Engineer: The target is L-ectoine synthase from Halomonas: MKVLTTPEMKNCTTITEEKFTSIRAITSQYNKLFSIHETTVHKNKTLELCYENHDEYVYVIEGRGELHNYKTGEKHLLKPGTIYHVEKNERHLLKTHERMRGVCIFTPACKGDERHNENGSY

The starting nanobody, numbered sequentially along its chain, is: QVQLVESGGGLVRTGGSLRLSCAASGSTFGIKAMKWYRQAPGLQREWIATIFNDGDVYYASSVEGRFTGSRENEETVYLYLNNLEPEDTAVYYCEVYDVSLKRSYWGQGTQVTVSS

A model of the two together, with the target as the first chain:
């Protein structure tokens, strides 16, 4: 059993980039099936993403934005309580209108030290 | 059923320009974007650009600044290829994804050849 509260998450690996901060709470060191990250994306940012090695599931805790899917051509508004899934190699864009915070689940698990490469992948 | 026809390919010298077009026909309801890909011999197919039905266009980093995508209407898009280099030599494909059928439709492609 592993339990992390908000104060204890400060001891997790934290990746800080210009556009976002990601706390890598559960990683492949705990299990290989999935990792759990808490990610905060700053207001008015655009991220182009295409995860080559993972599916991602996101639960939006706070903030508002847009999700554009390059494969399907769909555009979705994001708000608190939204859940979305992007498949491996599914190119998409996240555009924030407010600071957005969410839980991001990657499968298979990330190691926890990943930074996006030039294609927007871990 | 969706049919896609690419045109505008050809032979051009380094530094030259071409305009590719893609026309969709058939049951185009449910298509929200038209995409450009290319495939050089022996390589995997490479995504180039996505042109959304509202006119937004996003590009692969390898072509951004040199290629421009545009939409004429719901069924026709262009890809303007500028400052072409020999590495741009490929068959260029148009693709659409029908969300309700969960199916991609591809054109037969148009050859672009860039000579030095």
């Amino acid at each position: 059993m592993k339990v992390l509260t908000t104060p204890e998450m400060k001891n997790c690996t934290t990746i800080t980039e210009e556009k976002f901060t990601s706390i890598r709470a559960i990683t492949s060191q705990y299990n290989k099936l999935f990792s759990i990250h808490e990610t905060t994306v700053h207001k008015n940012k655009t991220l182009e993403l295409c995860y080559e090695n993972h599916d991602e599931y996101v639960y939006v805790i706070e903030g508002r934005g847009e999700l554009h899917n390059y494969k399907t051509g769909e555009k979705h508004l994001l708000k608190p309580g939204t859940i979305y899934h992007v498949e491996k190699n599914e190119r998409h864009l996240l555009k924030t209108h407010e600071r957005m915070r969410g839980v991001c689940i990657f499968t298979p698990a990330c190691k926890g030290d990943e930074r996006h490469n030039e294609n927007g992948s871990y | 059923q969706v049919q896609l026809v690419e045109s505008g390919g050809g032979l051009v010298r380094t530094g030259g320009s071409l305009r590719l077009s893609c026309a969709a026909s058939g049951s185009t309801f449910g298509i929200k974007a038209m995409k450009w890909y290319r495939q050089a011999p022996g390589l995997q197919r490479e995504w180039i650009a996505t042109i959304f039905n509202d006119g937004d266009v996003y590009y692969a980093s390898s072509v951004e600044g040199r290629f421009t995508g545009s939409r004429e209407n719901e069924e026709t898009v262009y890809l303007y290829l500028n400052n072409l280099e020999p590495e741009d030599t490929a068959v260029y494909y148009c693709e659409v994804y029908d969300v309700s059928l969960k199916r991609s439709y591809w054109g037969q492609g148009t050859q672009v050849t860039v000579s030095s």

Analyst: All structures and binding effects here, however plausible, are computed rather than measured.

Engineer: The first round is D56Q, in CDR2. The binder's D56 forms a salt bridge with target K75. What happens?

Analyst: It scores far below the starting design, which remains the parent. No reliable binding arrangement emerges. Glutamine is neutral and longer, so the aspartate's charge, its length or both probably matter.

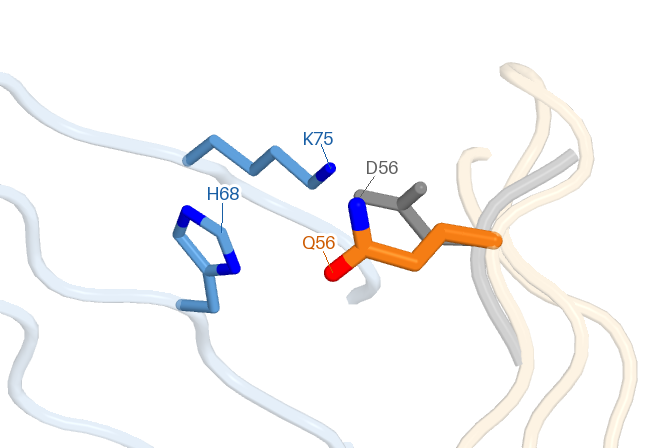
D56Q is overlaid on the parent's pose near target H68 and K75, with the old side chain gray, the new one orange and target residues blue. In every panel, a dashed line is a polar contact in that particular model; only those that persist from model to model count as bonds in the text.

Engineer: What about K32R+R103E? K32 in CDR1 rests against target G73 and E74, while R103 in CDR3 has no lasting contact.

Analyst: The pair is predicted to boost binding and becomes the parent. R32 touches only G73, and E103 stays clear of the target. These contacts don't explain the gain, and neither change can be credited alone.

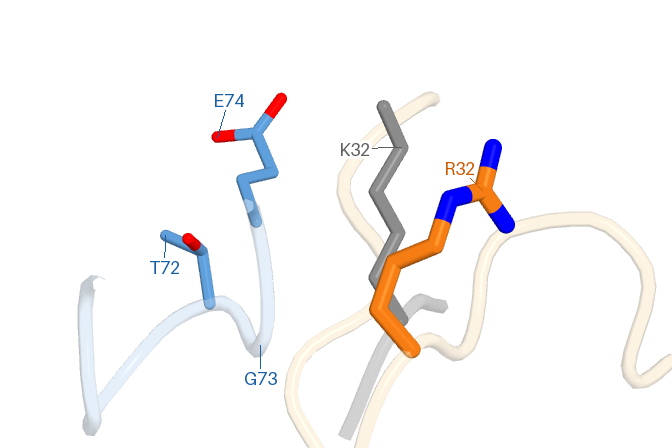
K32R is shown beside target T72, G73 and E74.

Engineer: And F52L? This CDR2 phenylalanine lies against target H68, N69, Y70, G73 and K75.

Analyst: It is expected to hurt badly, and the complex becomes uncertain. Leucine is hydrophobic too, but probably cannot cover this stretch of strand and loop as a flat ring does.

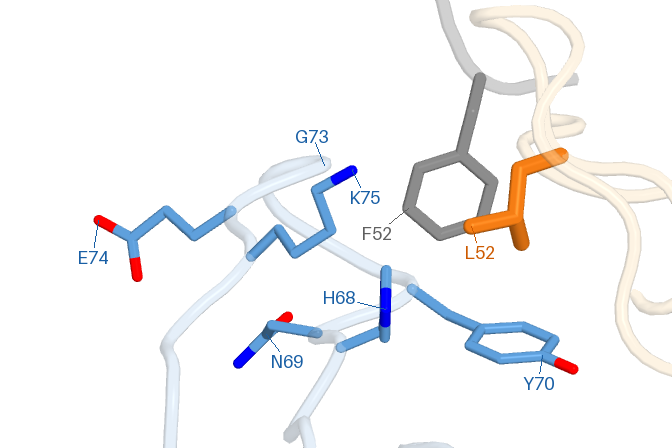
F52L is shown among target H68, N69, Y70, G73 and K75.

Engineer: T50 in CDR2 touches target Y70 and hydrogen-bonds to its backbone. How does T50I fare?

Analyst: It scores above the parent and is carried forward. I50 still touches Y70, the binder's K35 now bonds to that backbone, and its Y58 reaches target E48. A nonpolar side chain may suit the tyrosine ring while lysine takes over the polar role.

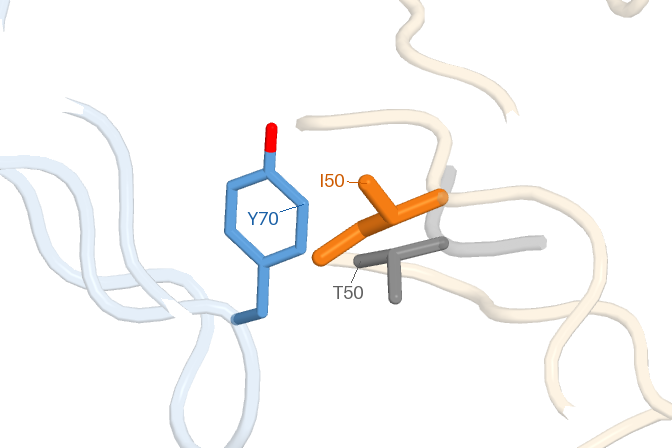
T50I is shown against target Y70.

Engineer: Next is I50G+Y58F+Y97W. I50 contacts target Y70; Y58, also in CDR2, contacts E48, Y70 and L93; and Y97 in CDR3 contacts K71 and T72.

Analyst: This variant is predicted to bind much more weakly, with no dependable placement. Glycine could leave a gap beside Y70 and tryptophan could crowd the loop, but their effects can't be separated.

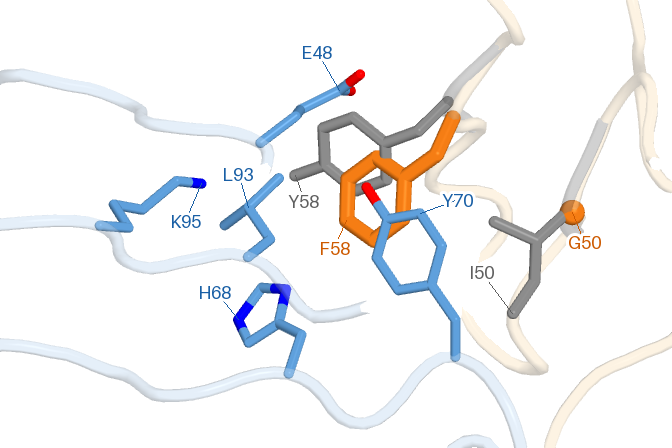
Y58F and I50G are overlaid on the parent's pose near target E48, Y70 and L93.

Engineer: What of K35T+I50V+Y58F? K35 in CDR1 hydrogen-bonds to the backbone of target Y70 and K71, and I50 and Y58 both touch Y70.

Analyst: Together they score far below the parent, leaving the binding geometry unresolved. Threonine is probably too short to reach that backbone, though the other changes may contribute.

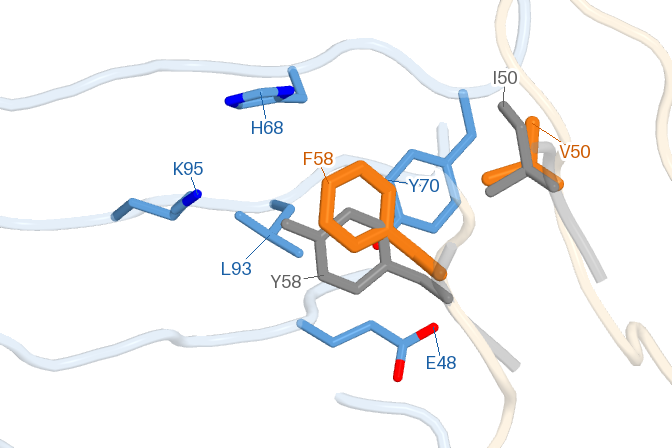
Y58F and I50V are shown with target E48, Y70 and L93.

Engineer: R32G+Y58G+Y97K alters the residues facing target G73, the E48, Y70 and L93 patch, and K71 and T72, respectively. The result?

Analyst: The combination is predicted to diminish binding sharply, and no trustworthy complex forms. The glycines likely remove useful surface, and K97 may be repelled by target K71.

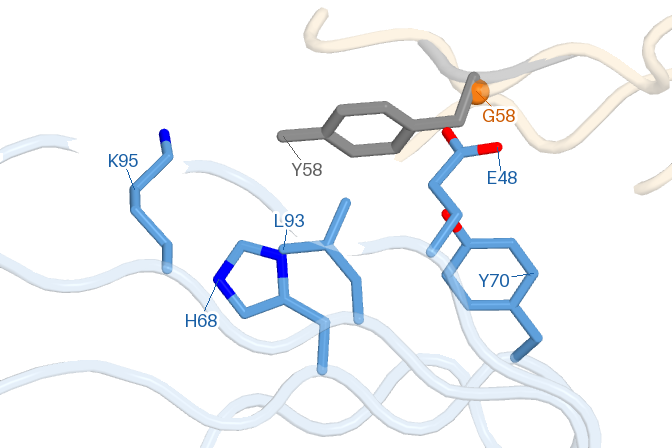
Y58G is overlaid on the parent's pose near target E48, Y70 and L93.

Engineer: And K35R+F52L+D56Y? K35 holds the target's loop backbone, F52 covers its H68, Y70, G73 and K75, and D56 pairs with K75.

Analyst: It falls far below the parent, without a clear binding mode. F52L was already damaging alone, so this says little about the other changes.

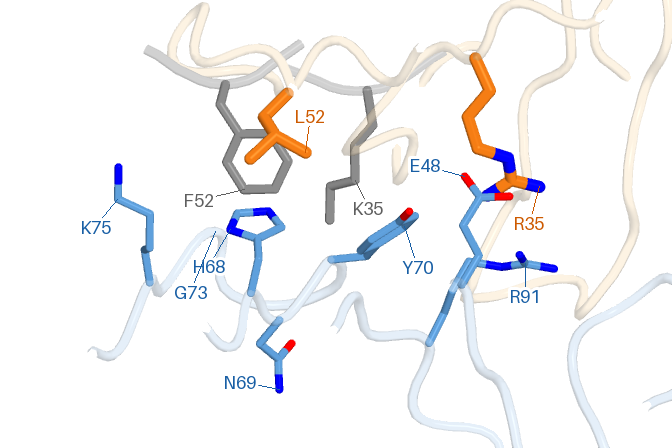
F52L and K35R are shown with target E48, H68, Y70, K75 and R91.

Engineer: How about D56L+Y59N? D56 has its salt bridge to target K75, and Y59 in CDR2 only grazes E48.

Analyst: That is expected to hurt. L56 leans on target H68 instead, and N59 makes no stable contact. The binder's F52 loses K75, its framework W47 loses R91, and its D54 sits near the like-charged target E66. Poorer charge pairing is a plausible cause.

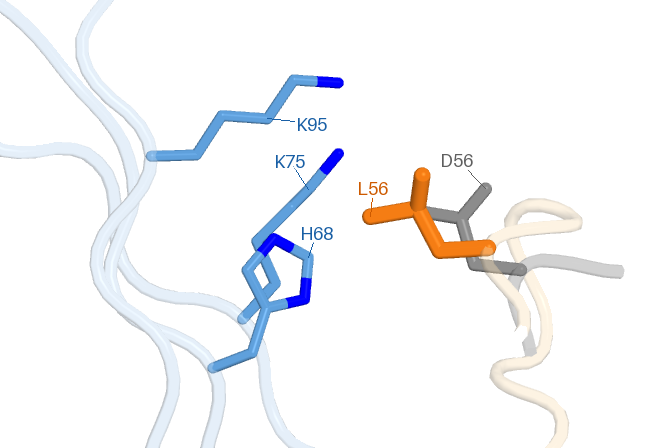
D56L is shown near target H68, K75 and K95.

Engineer: Now Y58F by itself, where the tyrosine meets target E48, Y70 and L93?

Analyst: Predicted binding is much weaker. F58 keeps Y70 and L93 but trades E48 for T46. The binder's R32 gains target E74 and its D56 bridges to K95, while W47 loses R91 and F52 loses K75. Since only a hydroxyl is removed, position 58 seems to need a polar tip near E48.

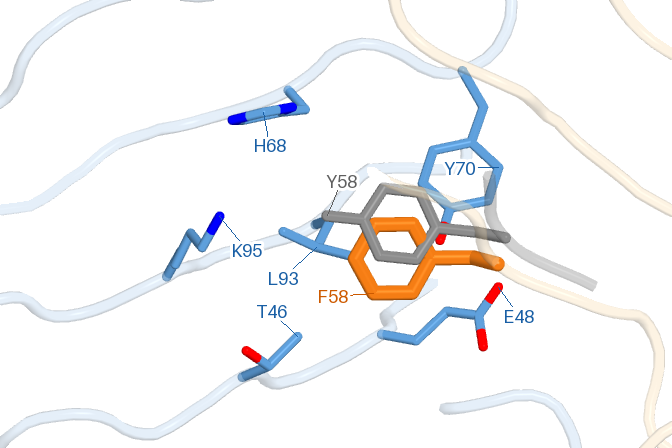
Y58F is shown with target T46, E48, Y70 and L93.

Engineer: What does R32T+D54L+Y97P do? R32 touches target G73, D54 in CDR2 forms a salt bridge with K75, and Y97 lies along K71 and T72.

Analyst: It scores below the parent, and the nanobody shifts. T32 bonds to the target's Y70 backbone and touches T72, P97 meets Y70, and L54 just brushes G73 and E74. The binder's K35 swaps its backbone bonds for a salt bridge with target E48, close to the positive R91, and W47 moves from Y70 to T46. The new contacts apparently don't repay those lost.

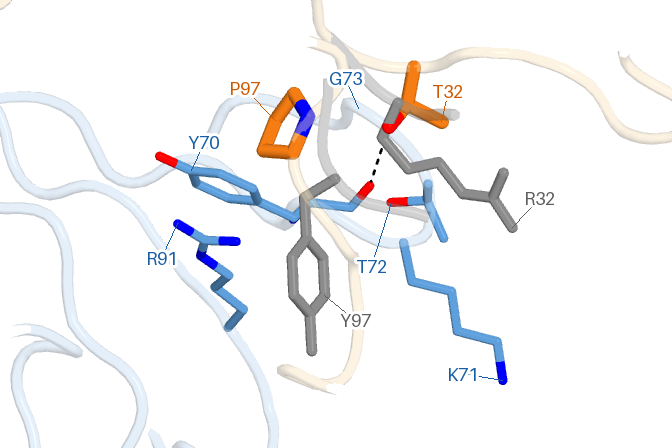
R32T and Y97P are shown near target Y70, K71, T72 and G73, with the parent overlaid on the new pose.

Engineer: And R32K+V99L? R32 sits against target G73, and V99 in CDR3 against T72 and E74.

Analyst: It scores about level with the parent, which stays. Both new residues keep the same partners, as might be expected when charge and hydrophobic character are preserved.

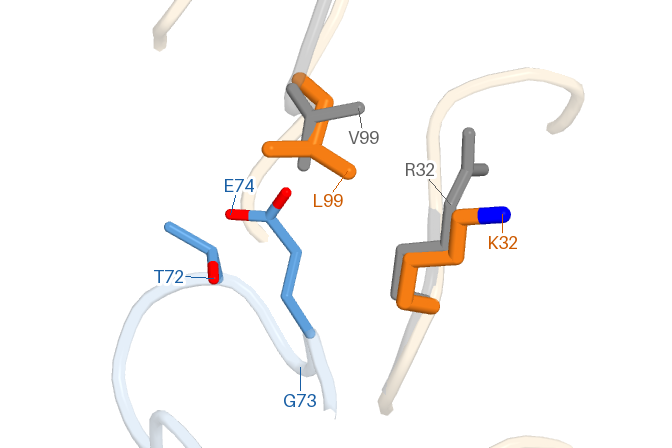
R32K and V99L are shown beside target T72, G73 and E74.

Engineer: Then R32L+I50T+D56E, at residues that contact target G73, Y70 and K75, respectively?

Analyst: It is expected to hurt greatly, and the binder's position is unclear. I50T undoes an earlier gain, and glutamate may be too long at 56 despite its charge, but no single cause is isolated.

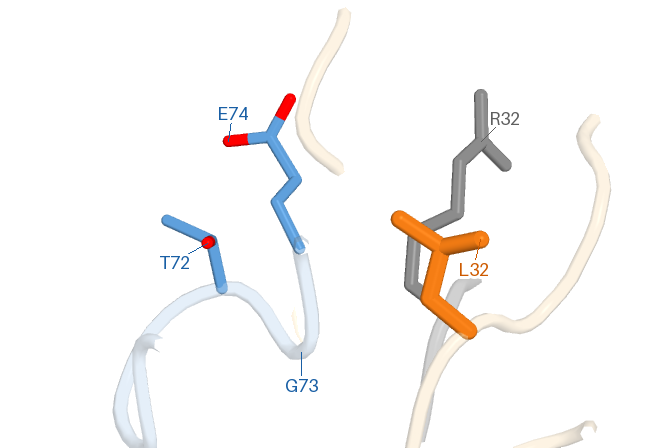
R32L is overlaid on the parent's pose near target T72, G73 and E74.

Engineer: F52L comes up alone with I50 now present. The ring covers target H68, Y70, G73 and K75. How does it go?

Analyst: It scores far below the parent and yields no convincing complex. The nearby isoleucine apparently cannot make up for the missing ring.

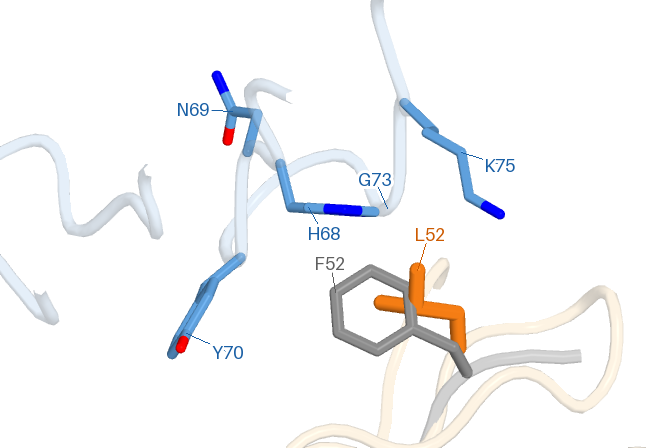
F52L is shown with target H68, Y70, G73 and K75.

Engineer: What about R32K+K35H+Y97F? R32 meets target G73, K35 bonds to the Y70 and K71 backbone, and Y97 touches K71 and T72.

Analyst: A steep loss of binding is predicted, with no settled arrangement. R32K was tolerated alongside V99L, so suspicion falls on histidine's shorter reach or the hydroxyl lost at 97.

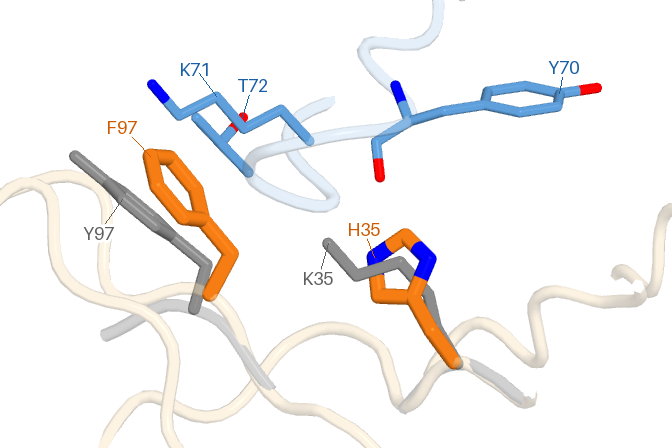
K35H and Y97F are overlaid on the parent's pose near target Y70, K71 and T72.

Engineer: And D56Y alone, at the aspartate paired with target K75?

Analyst: It is predicted to bind far more weakly. Y56 finds no lasting partner and the binder moves, parting W47 from target R91, F52 from K75 and Y58 from Y70. The short acid probably helps hold CDR2 in register.

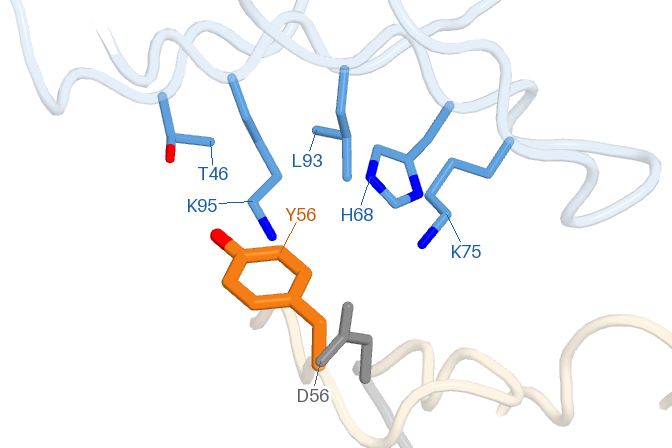
D56Y is shown near target H68, K75, L93 and K95.

Engineer: V99 rests against target T72 and E74. What does V99H bring?

Analyst: It scores far below the parent. H99 hydrogen-bonds to E74, and the binder's R32 gains a salt bridge there, but H99 leaves T72 and Y58 loses target E48. The contacts don't readily explain so large a drop; added polar bonds evidently need not help.

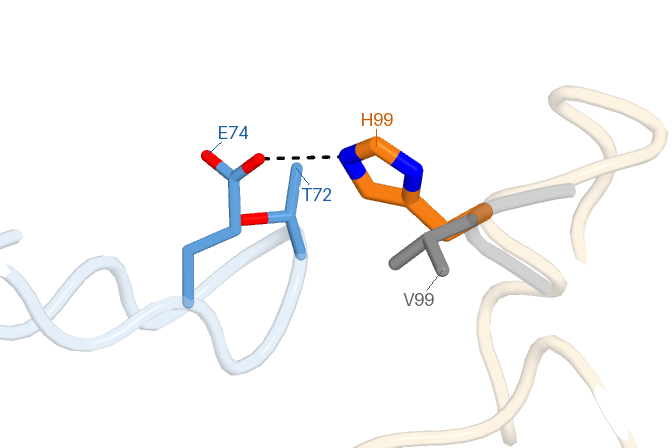
V99H is shown beside target T72 and E74.

Engineer: Next is R32K+I50V+Y58R. R32 touches target G73, I50 touches Y70, and Y58 meets E48, Y70 and L93.

Analyst: This one is predicted to bind more tightly and becomes the parent. R58 forms a salt bridge with E48 while still lying against Y70 and L93. K32 and V50 keep their partners, though the binder's K35 loses its bond to the Y70 backbone. Arginine plausibly supplies both a long stem for packing and a charge for E48, but its effect isn't isolated.

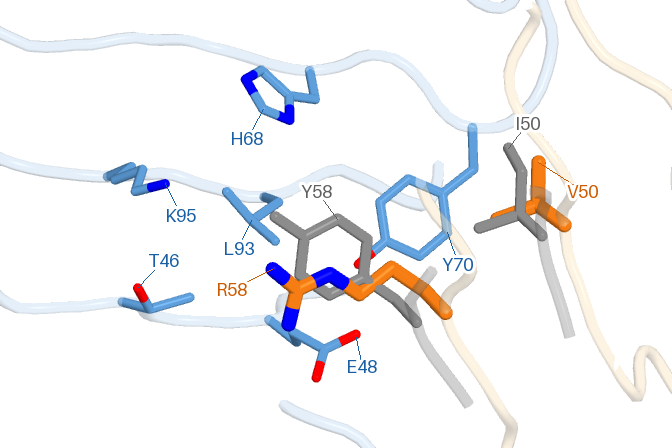
Y58R and I50V are shown with target E48, Y70 and L93.

Engineer: How does F52L do on this parent, where F52 still spans target H68, Y70, G73 and K75?

Analyst: It is predicted to diminish binding severely. L52 merely skims G73 and K75 and no longer reaches H68 or Y70, supporting the idea that the ring's breadth matters.

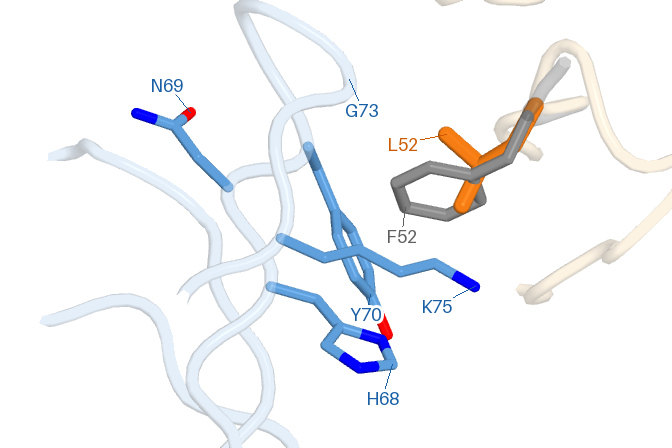
F52L is shown among target H68, Y70, G73 and K75.

Engineer: Which design is best overall?

Analyst: The one carrying T50V+Y58R+R103E, with position 32 back at lysine. It scores far above the start, and its interface is predicted with confidence: QVQLVESGGGLVRTGGSLRLSCAASGSTFGIKAMKWYRQAPGLQREWIAVIFNDGDVRYASSVEGRFTGSRENEETVYLYLNNLEPEDTAVYYCEVYDVSLKESYWGQGTQVTVSS

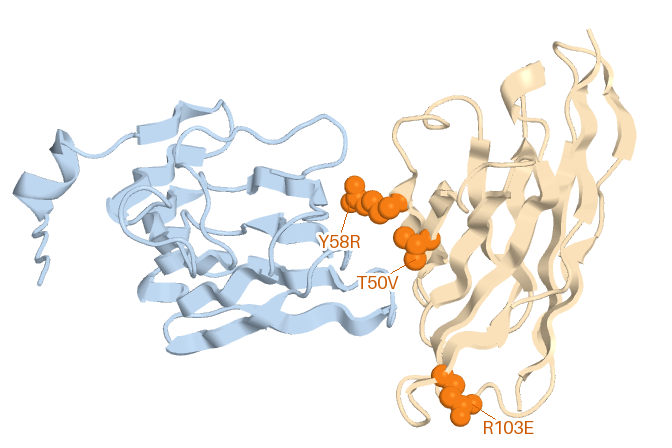
The whole final complex has the target in pale blue, the binder in pale orange and side chains that differ from the start as orange spheres.

Engineer: So what does this target want from a binder?

Analyst: The predictions favor a grip on the target's Y70 to T72 loop and neighboring strands, led by CDR2. That means an aromatic F52 across target H68, Y70, G73 and K75, and aspartates at 54 and 56 paired with K75, with firmer evidence for 56. Position 50 suits a branched nonpolar residue against Y70, which W47 also touches. Position 58 suits a long side chain that covers Y70 and L93 and offers E48 a polar or positive tip.

Outside CDR2, the favored designs keep K35 on the target's loop backbone and Y97 against K71 and T72, though neither is changed alone. Lysine or arginine appears acceptable at 32, and valine or leucine at 99. E103 is retained without a clear role.

The predictions argue against leucine at 52, phenylalanine at 58, histidine at 99 and replacing D56, even when a substitution looks conservative or adds a hydrogen bond.